The target was a PadR family transcriptional regulator from the Terrabacteria group. Its binding site was largely helical, with hydrophobic side chains interspersed among charged and polar ones.

Target sequence: MAKLSPYETGELTDSIFFTLLVLIEPIHGYMIMQKVAEITNNSVIIGPATMYTTLGKMVGAGWIEEKEVDNSKKEYHITPKGEEILNRNLQQRQFLVDVAKRFLGGDLNG

Starting minibinder, 78 residues: DEEEEEEASEEIKKLKRLERKVRKLLAKVNNPQAKKFLRIILRAIRIIIYVEKEKAERERKKAAALRKKEKEEEKKKQ

Co-folded model of the target and the binder:
Amino acid sequence: MAKLSPYETGELTDSIFFTLLVLIEPIHGYMIMQKVAEITNNSVIIGPATMYTTLGKMVGAGWIEEKEVDNSKKEYHITPKGEEILNRNLQQRQFLVDVAKRFLGGDLNG
Amino acid sequence: DEEEEEEASEEIKKLKRLERKVRKLLAKVNNPQAKKFLRIILRAIRIIIYVEKEKAERERKKAAALRKKEKEEEKKKQ
Repeated sequence: MAKLSPYETGELTDSIFFTLLVLIEPIHGYMIMQKVAEITNNSVIIGPATMYTTLGKMVGAGWIEEKEVDNSKKEYHITPKGEEILNRNLQQRQFLVDVAKRFLGGDLNG
Repeated sequence: DEEEEEEASEEIKKLKRLERKVRKLLAKVNNPQAKKFLRIILRAIRIIIYVEKEKAERERKKAAALRKKEKEEEKKKQ
């Protein structure tokens, strides 16, 4: 029984999700690991090998684009297709925030 | 456009207050499962804050570009 990959289902693992998230703005490949660590307070650490594998698969899926901008450096940026995938996964996070507002904010009226 | 920037700033302020509440609760809780859930929530809040900041920056850039275009069109009329 073959298991569908995140690139087939659009249901992202944490590492794929955070990589796509930080590429809302075009950034160089070397900054991706740092920004993911910053956003997650070091709870998600992406190693270099995993990062480059992930970037290659995301480019192949059409979720991000790659371009060389400074002699041997590469910049990555989310595509419209990638934005659709990201937004679906962001709705899941927004739901958690809404739950927290109701449960922890003391405002049960919503 | 200033109204949209103000609304985004208020949402970010609300999210940062929620982040502080979750962080304080995380420091008080001893149950491992509760800590794990609170960390998931904290991460979600930070993600939404990041998204709101990027949205506000894009709206600011769009407003600046529109003003520049309007200036160019006024020059053509003269």

All structures and effects on binding were computed rather than measured. Each mutant was compared with the parent, the best design up to that point, and its replacements were kept only if predicted binding improved.

Initially, the binder's second helix supplied most of the interface: its Arg43 paired with target Asp14, while its Ile47 and Tyr50 covered a hydrophobic patch around target Leu21. The first helix reached target Ala100 and Lys101.

The mutant p.Arg43Ala + p.Ile47Val + p.Ile48Arg was predicted to bind far more weakly. It removed the partner of target Asp14, shortened the side chain against target Phe17, Phe18, Leu21 and Arg93, and introduced a charge where isoleucine had met target Gln94. Any of these could have hurt, but no reliable complex emerged to show new contacts.

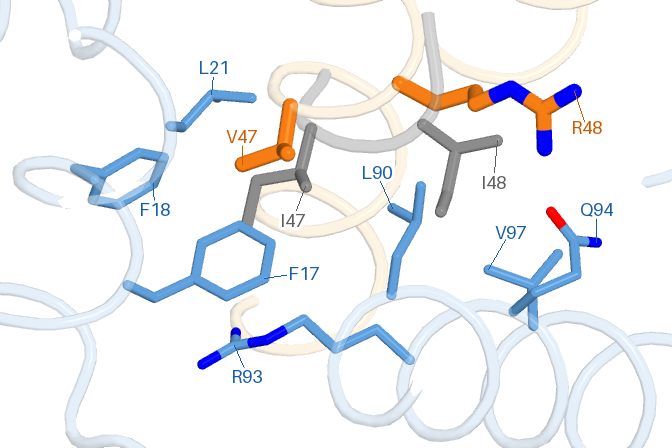
Binder replacements p.Ile47Val + p.Ile48Arg, old side chains gray and new ones orange, with target residues including Phe17, Phe18 and Gln94 in blue. Here and below, any dashes link polar atoms that lie close in one sampled model; the discussion ignores those that don't recur across predictions.

With p.Leu15Phe + p.Leu18Ala, predicted binding was greatly reduced. In the first helix, binder Leu15 had grazed target Val97 and Lys101, and binder Leu18 had rested on target Ala100 and Lys101. Redistributing their bulk may have spoiled the fit, although the mutant could not be placed with certainty.

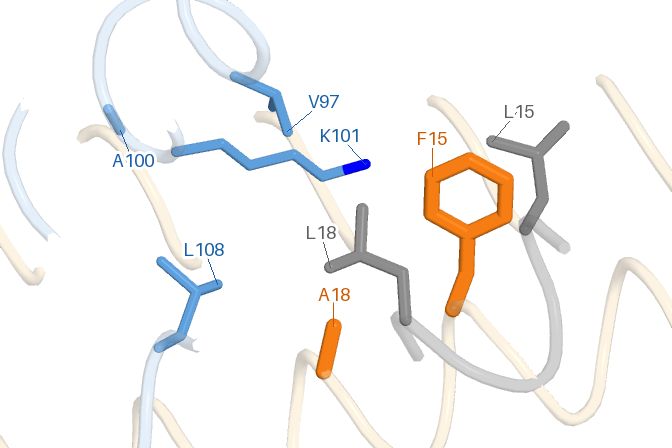
Replacements p.Leu15Phe + p.Leu18Ala with target Val97, Ala100 and Lys101.

The pair p.Arg46Tyr + p.Ile48Asn was predicted to destabilize the complex severely. Binder Arg46 had only brushed target Ile39, Thr40 and Asn41, whereas binder Ile48 had leaned on target Gln94. No dependable pose resulted, but both mutants that made position 48 polar had fared poorly, hinting that it needed a hydrophobic residue.

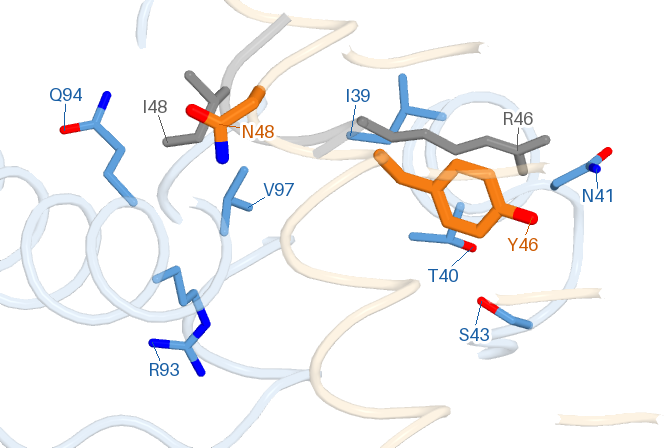
Replacements p.Arg46Tyr + p.Ile48Asn with target Ile39, Thr40 and Gln94.

Combining p.Ala44Gln + p.Val51Ala + p.Glu54Phe improved predicted binding, and this mutant became the parent. Binder Glu54 had sat near the like charge of target Glu25; phenylalanine instead lay against target Leu21, Val22, Lys35 and Ile39, plausibly exchanging repulsion for hydrophobic burial. Binder Gln44 hydrogen-bonded to target Arg93, where alanine had simply packed, and position 51 moved from target Leu90 to Phe17.

The whole binder shifted, bringing its Phe37, Ile41 and Ile45 onto target Ala100, Leu96 and Val97, respectively. It gave up its Glu11 salt bridge to target Lys101, its Leu18 contact with target Ala100 and its Arg43 hydrogen bond to target Ser43. No single replacement could be credited.

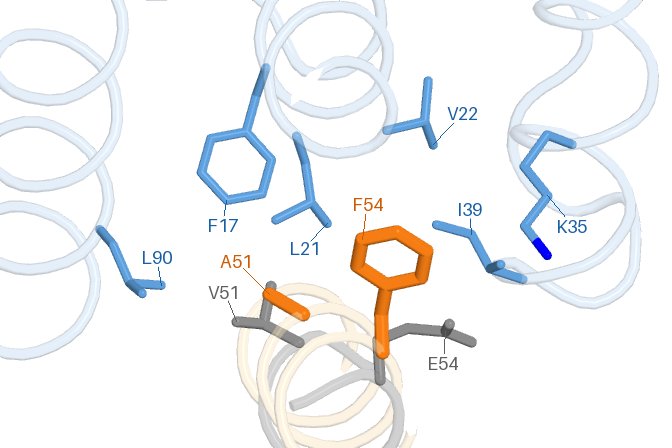
Replacements p.Val51Ala + p.Glu54Phe, the old binder overlaid on the new pose, with target Phe17, Leu21, Val22 and Ile39.

After p.Leu18Phe + p.Ile47Thr + p.Ile48Leu, predicted binding was essentially unchanged. Binder Phe18 gained target Val97, Ala100 and Leu104 but left Leu108. Binder Thr47 kept target Phe17, Phe18 and Arg93 but lost Asp14, and binder Leu48 traded target Leu90 for Val97. Gains and losses may have cancelled.

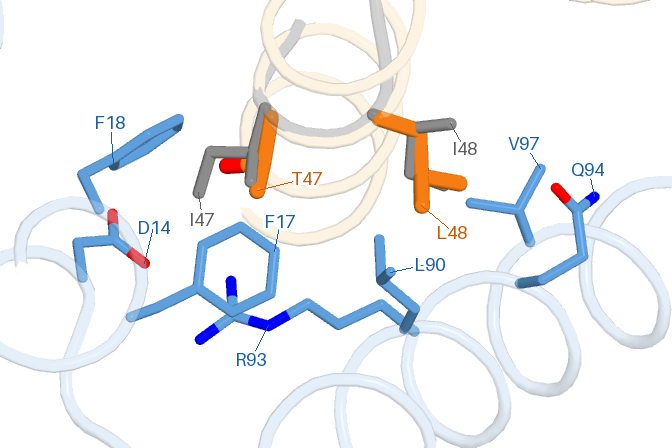
Replacements p.Ile47Thr + p.Ile48Leu with target Phe17, Phe18, Arg93 and Gln94.

The mutant p.Lys21Phe + p.Ala34Phe + p.Tyr50Phe was predicted to bind about as tightly as the parent. Binder position 21 loosened its hold on target Leu108, while binder Phe34 and Leu38 picked up target Leu104. The ring at position 50 still met target Phe18 and Thr40, suggesting that its hydroxyl had contributed little.

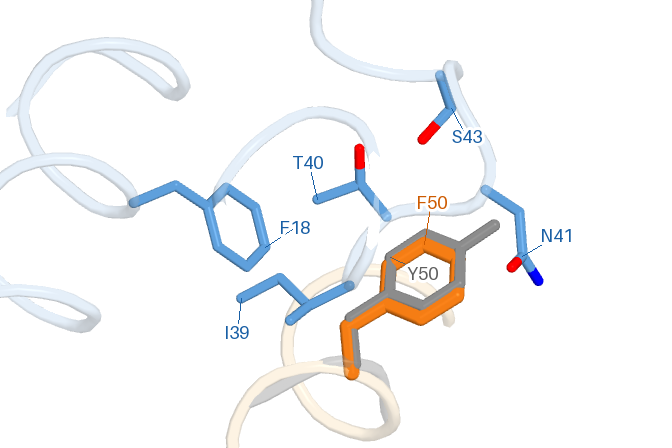
Replacement p.Tyr50Phe with target Phe18 and Thr40.

For p.Glu11Pro + p.Leu25Phe + p.Leu38Lys, predicted binding was reduced. Binder positions 11 and 38 lost marginal contacts with target Gln94 and Leu104, respectively, and position 25 stayed on Leu104. These changes explained little; proline, which cannot donate a backbone hydrogen bond, may have disturbed the first helix.

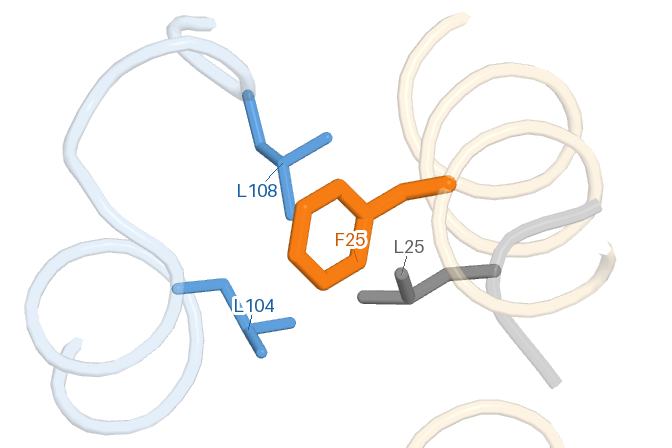
Replacement p.Leu25Phe with target Leu104 and Leu108.

Together, p.Tyr50His + p.Arg58Val were predicted to stabilize the complex, and both passed into the new parent. Histidine preserved tyrosine's packing against target Phe18 and Thr40 and added a hydrogen bond to the backbone of target Ile39, as its ring nitrogens allow. Valine stayed against target Ile24 and Glu25, while binder Lys61 took over arginine's salt bridge to Glu25. Binder Ala51 also gained target Leu21, and binder Phe54 gained target Ile24, so the benefit may have come from a generally closer fit.

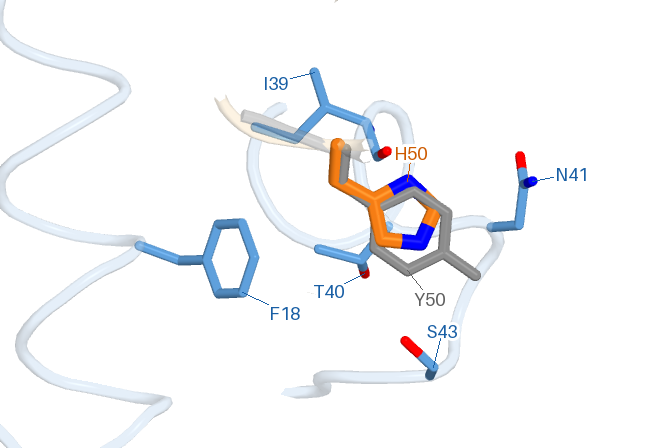
Replacement p.Tyr50His with target Phe18, Ile39 and Thr40.

Introducing p.Ser9Lys + p.Ile47Thr + p.Lys61Arg left predicted binding about the same. Binder position 9 had no lasting contact either way, and arginine preserved the salt bridge to target Glu25. Threonine again lost target Asp14 but held the other contacts, perhaps because it branches like isoleucine.

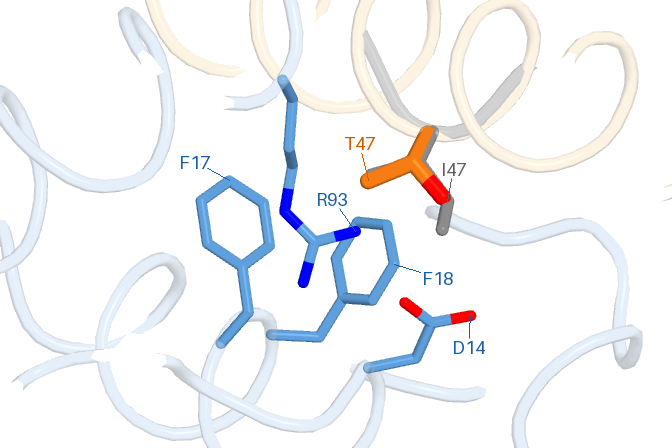
Replacement p.Ile47Thr with target Asp14, Phe17, Phe18 and Arg93.

With p.Leu18Phe + p.Ile40Asn, predicted binding was much as before. Binder position 18 exchanged target Leu108 for Val97, Ala100, Lys101 and Leu104, while position 40 still only skimmed target Leu96. Binder Arg43 came near the like charge of target Arg93, possibly offsetting any gain.

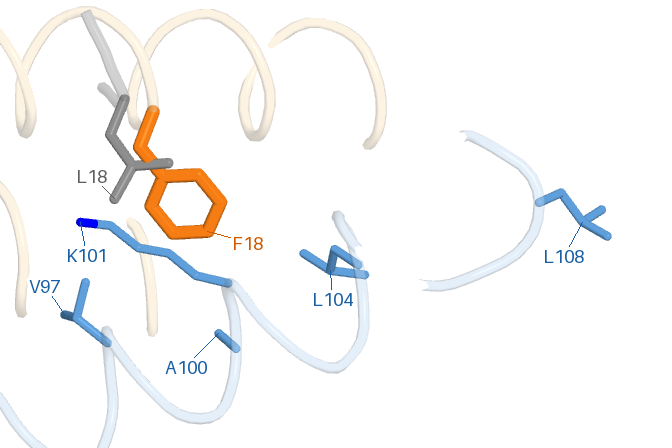
Replacement p.Leu18Phe with target Val97, Ala100, Lys101 and Leu104.

The pair p.Ile48Leu + p.Lys55Leu was predicted neither to stabilize nor to destabilize the complex appreciably. Binder Leu48 retained target Arg93, Gln94 and Val97 but lost Leu90, and position 55 met target Leu21 with either side chain. Leucine seemed an adequate substitute, despite some lost packing at binder Ala51 and Phe54.

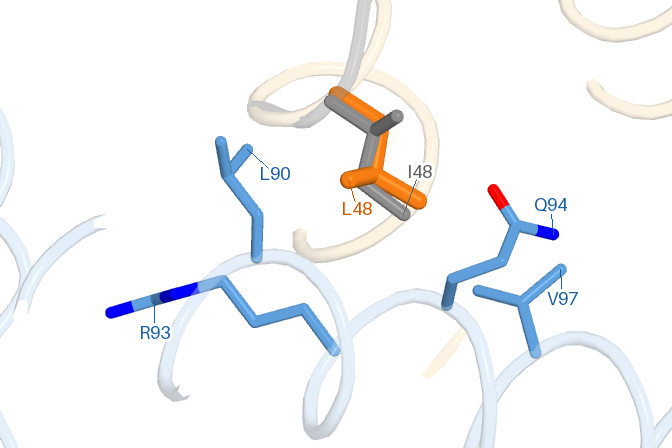
Replacement p.Ile48Leu with target Leu90, Arg93, Gln94 and Val97.

For p.Leu25Ile + p.Ala65Glu, predicted binding was effectively unchanged. Isoleucine settled onto target Leu104 and Leu108, which leucine had scarcely reached, and binder position 65 remained outside the interface. Firmer contact at this edge apparently offered little.

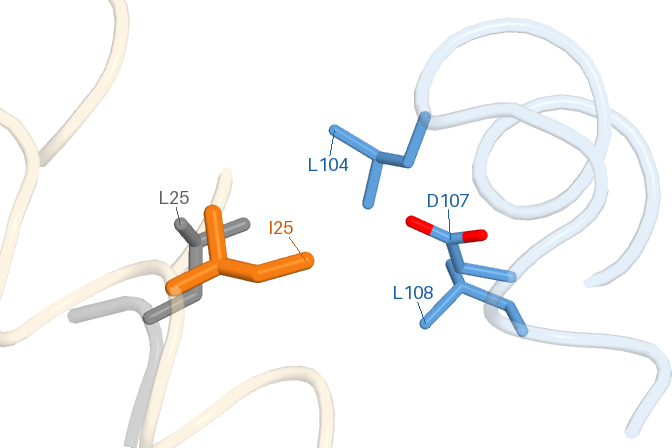
Replacement p.Leu25Ile with target Leu104, Asp107 and Leu108.

The mutant p.Asp1Ala + p.Leu18Phe roughly matched the parent in predicted binding. The binder's first residue made no persistent contact in either form, and its Phe18 again left target Leu108 for Val97, Ala100, Lys101 and Leu104. A broader footprint thus did not ensure tighter predicted binding.

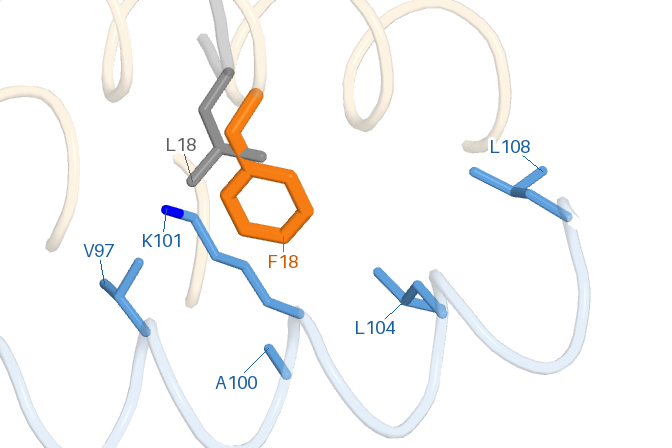
Replacement p.Leu18Phe with target Ala100, Lys101, Leu104 and Leu108.

Combining p.Leu25Phe + p.His50Ser + p.Ala51Trp sharply reduced predicted binding. Binder Phe25 rested on target Leu104. Serine kept the backbone hydrogen bond to target Ile39 but lost Thr40, and tryptophan swapped target Phe17 for Leu90. Binder Ile48, Phe54 and Lys55 all lost packing, suggesting that the bulky indole pushed the helix away, although losing the histidine ring could also have mattered.

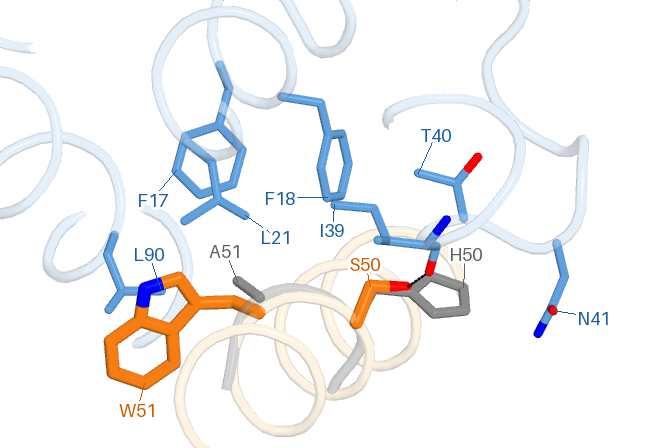
Replacements p.His50Ser + p.Ala51Trp with target Phe17, Leu21, Thr40 and Leu90.

The mutant p.Val22Glu + p.Ile47Asn + p.Phe54Tyr was predicted to bind more weakly. Binder Glu22 stayed peripheral, and binder Tyr54 kept the ring's contacts while adding a hydrogen bond to the backbone of target Val22. Binder Asn47 hydrogen-bonded to target Asp14 but abandoned Phe17 and Arg93. The new bonds may not have repaid the lost packing and the cost of taking polar groups out of water.

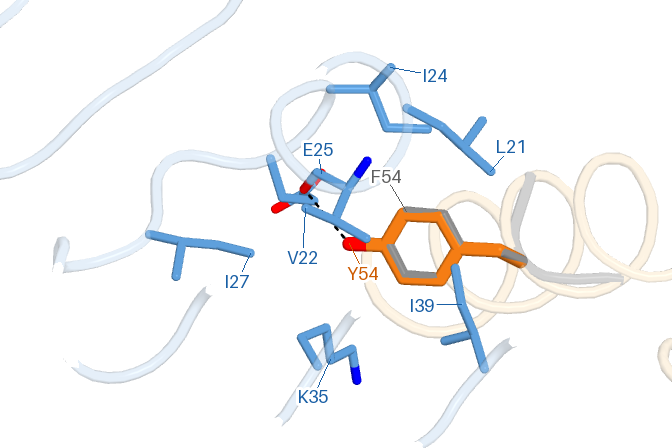
Replacement p.Phe54Tyr with target Leu21, Val22, Ile24 and Ile39.

After p.Leu25Phe + p.Phe37Ile, predicted binding was nearly unchanged. Binder position 25 went from glancing contact to packing against target Leu108, while position 37 lost target Ala100 and binder Ile41 lost target Leu96. Those contacts appeared dispensable in this combination.

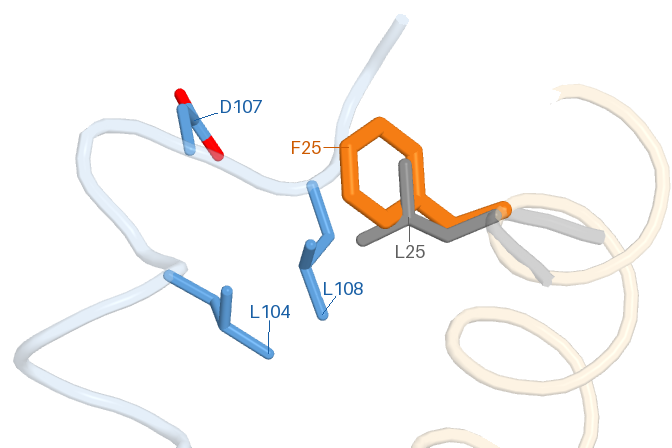
Replacement p.Leu25Phe with target Leu104, Asp107 and Leu108.

Together, p.Glu11Ser + p.Lys21Glu + p.Phe54Leu were predicted to destabilize the complex. Binder position 11 lost a faint contact with target Gln94, and position 21 lost its hydrogen bond to the backbone of target Leu108. Binder Leu54 retained target Leu21, Val22 and Ile24 but no longer reached Lys35 or Ile39. The missing ring was a plausible cause, though not tested alone.

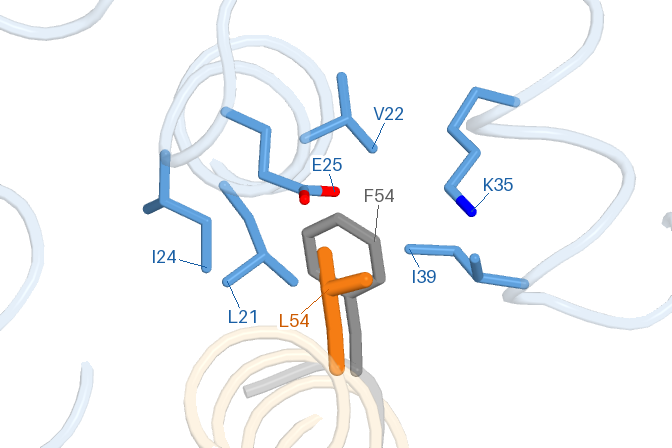
Replacement p.Phe54Leu with target Leu21, Val22, Lys35 and Ile39.

The best design overall carried p.Ala44Gln + p.Tyr50His + p.Val51Ala + p.Glu54Phe + p.Arg58Val and was predicted to bind far more tightly than the start, with a confidently modelled interface.

Final sequence: DEEEEEEASEEIKKLKRLERKVRKLLAKVNNPQAKKFLRIILRQIRIIIHAEKFKAEVERKKAAALRKKEKEEEKKKQ

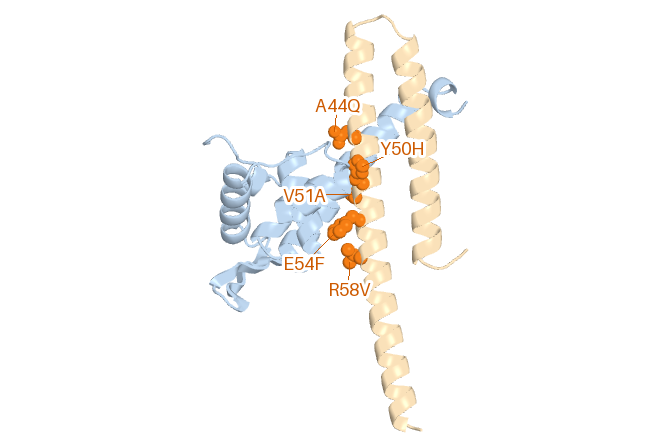
The final complex, with the target pale blue, the binder pale orange and side chains differing from the start as orange spheres.

The predictions favored a binder anchored by its second helix. At position 54, that meant an aromatic ring spanning target Leu21, Val22, Ile24, Lys35 and Ile39. They favored a small residue at 51, a ring at 50 able to hydrogen-bond to the target backbone, isoleucine or threonine at 47 against target Phe17 and Phe18, and isoleucine or leucine at 48. Around this core, binder Arg43, Gln44 and Lys61 supplied polar partners for target Asp14, Arg93 and Glu25, respectively. Extra packing from the first helix brought no clear gain.

Since replacements always came in groups, the features to avoid remained inferences: a negative charge or a nonaromatic residue at 54, great bulk at 51, serine at 50, asparagine at 47, polar residues at 48, and disruption of the first helix by proline or by trimming binder Leu18.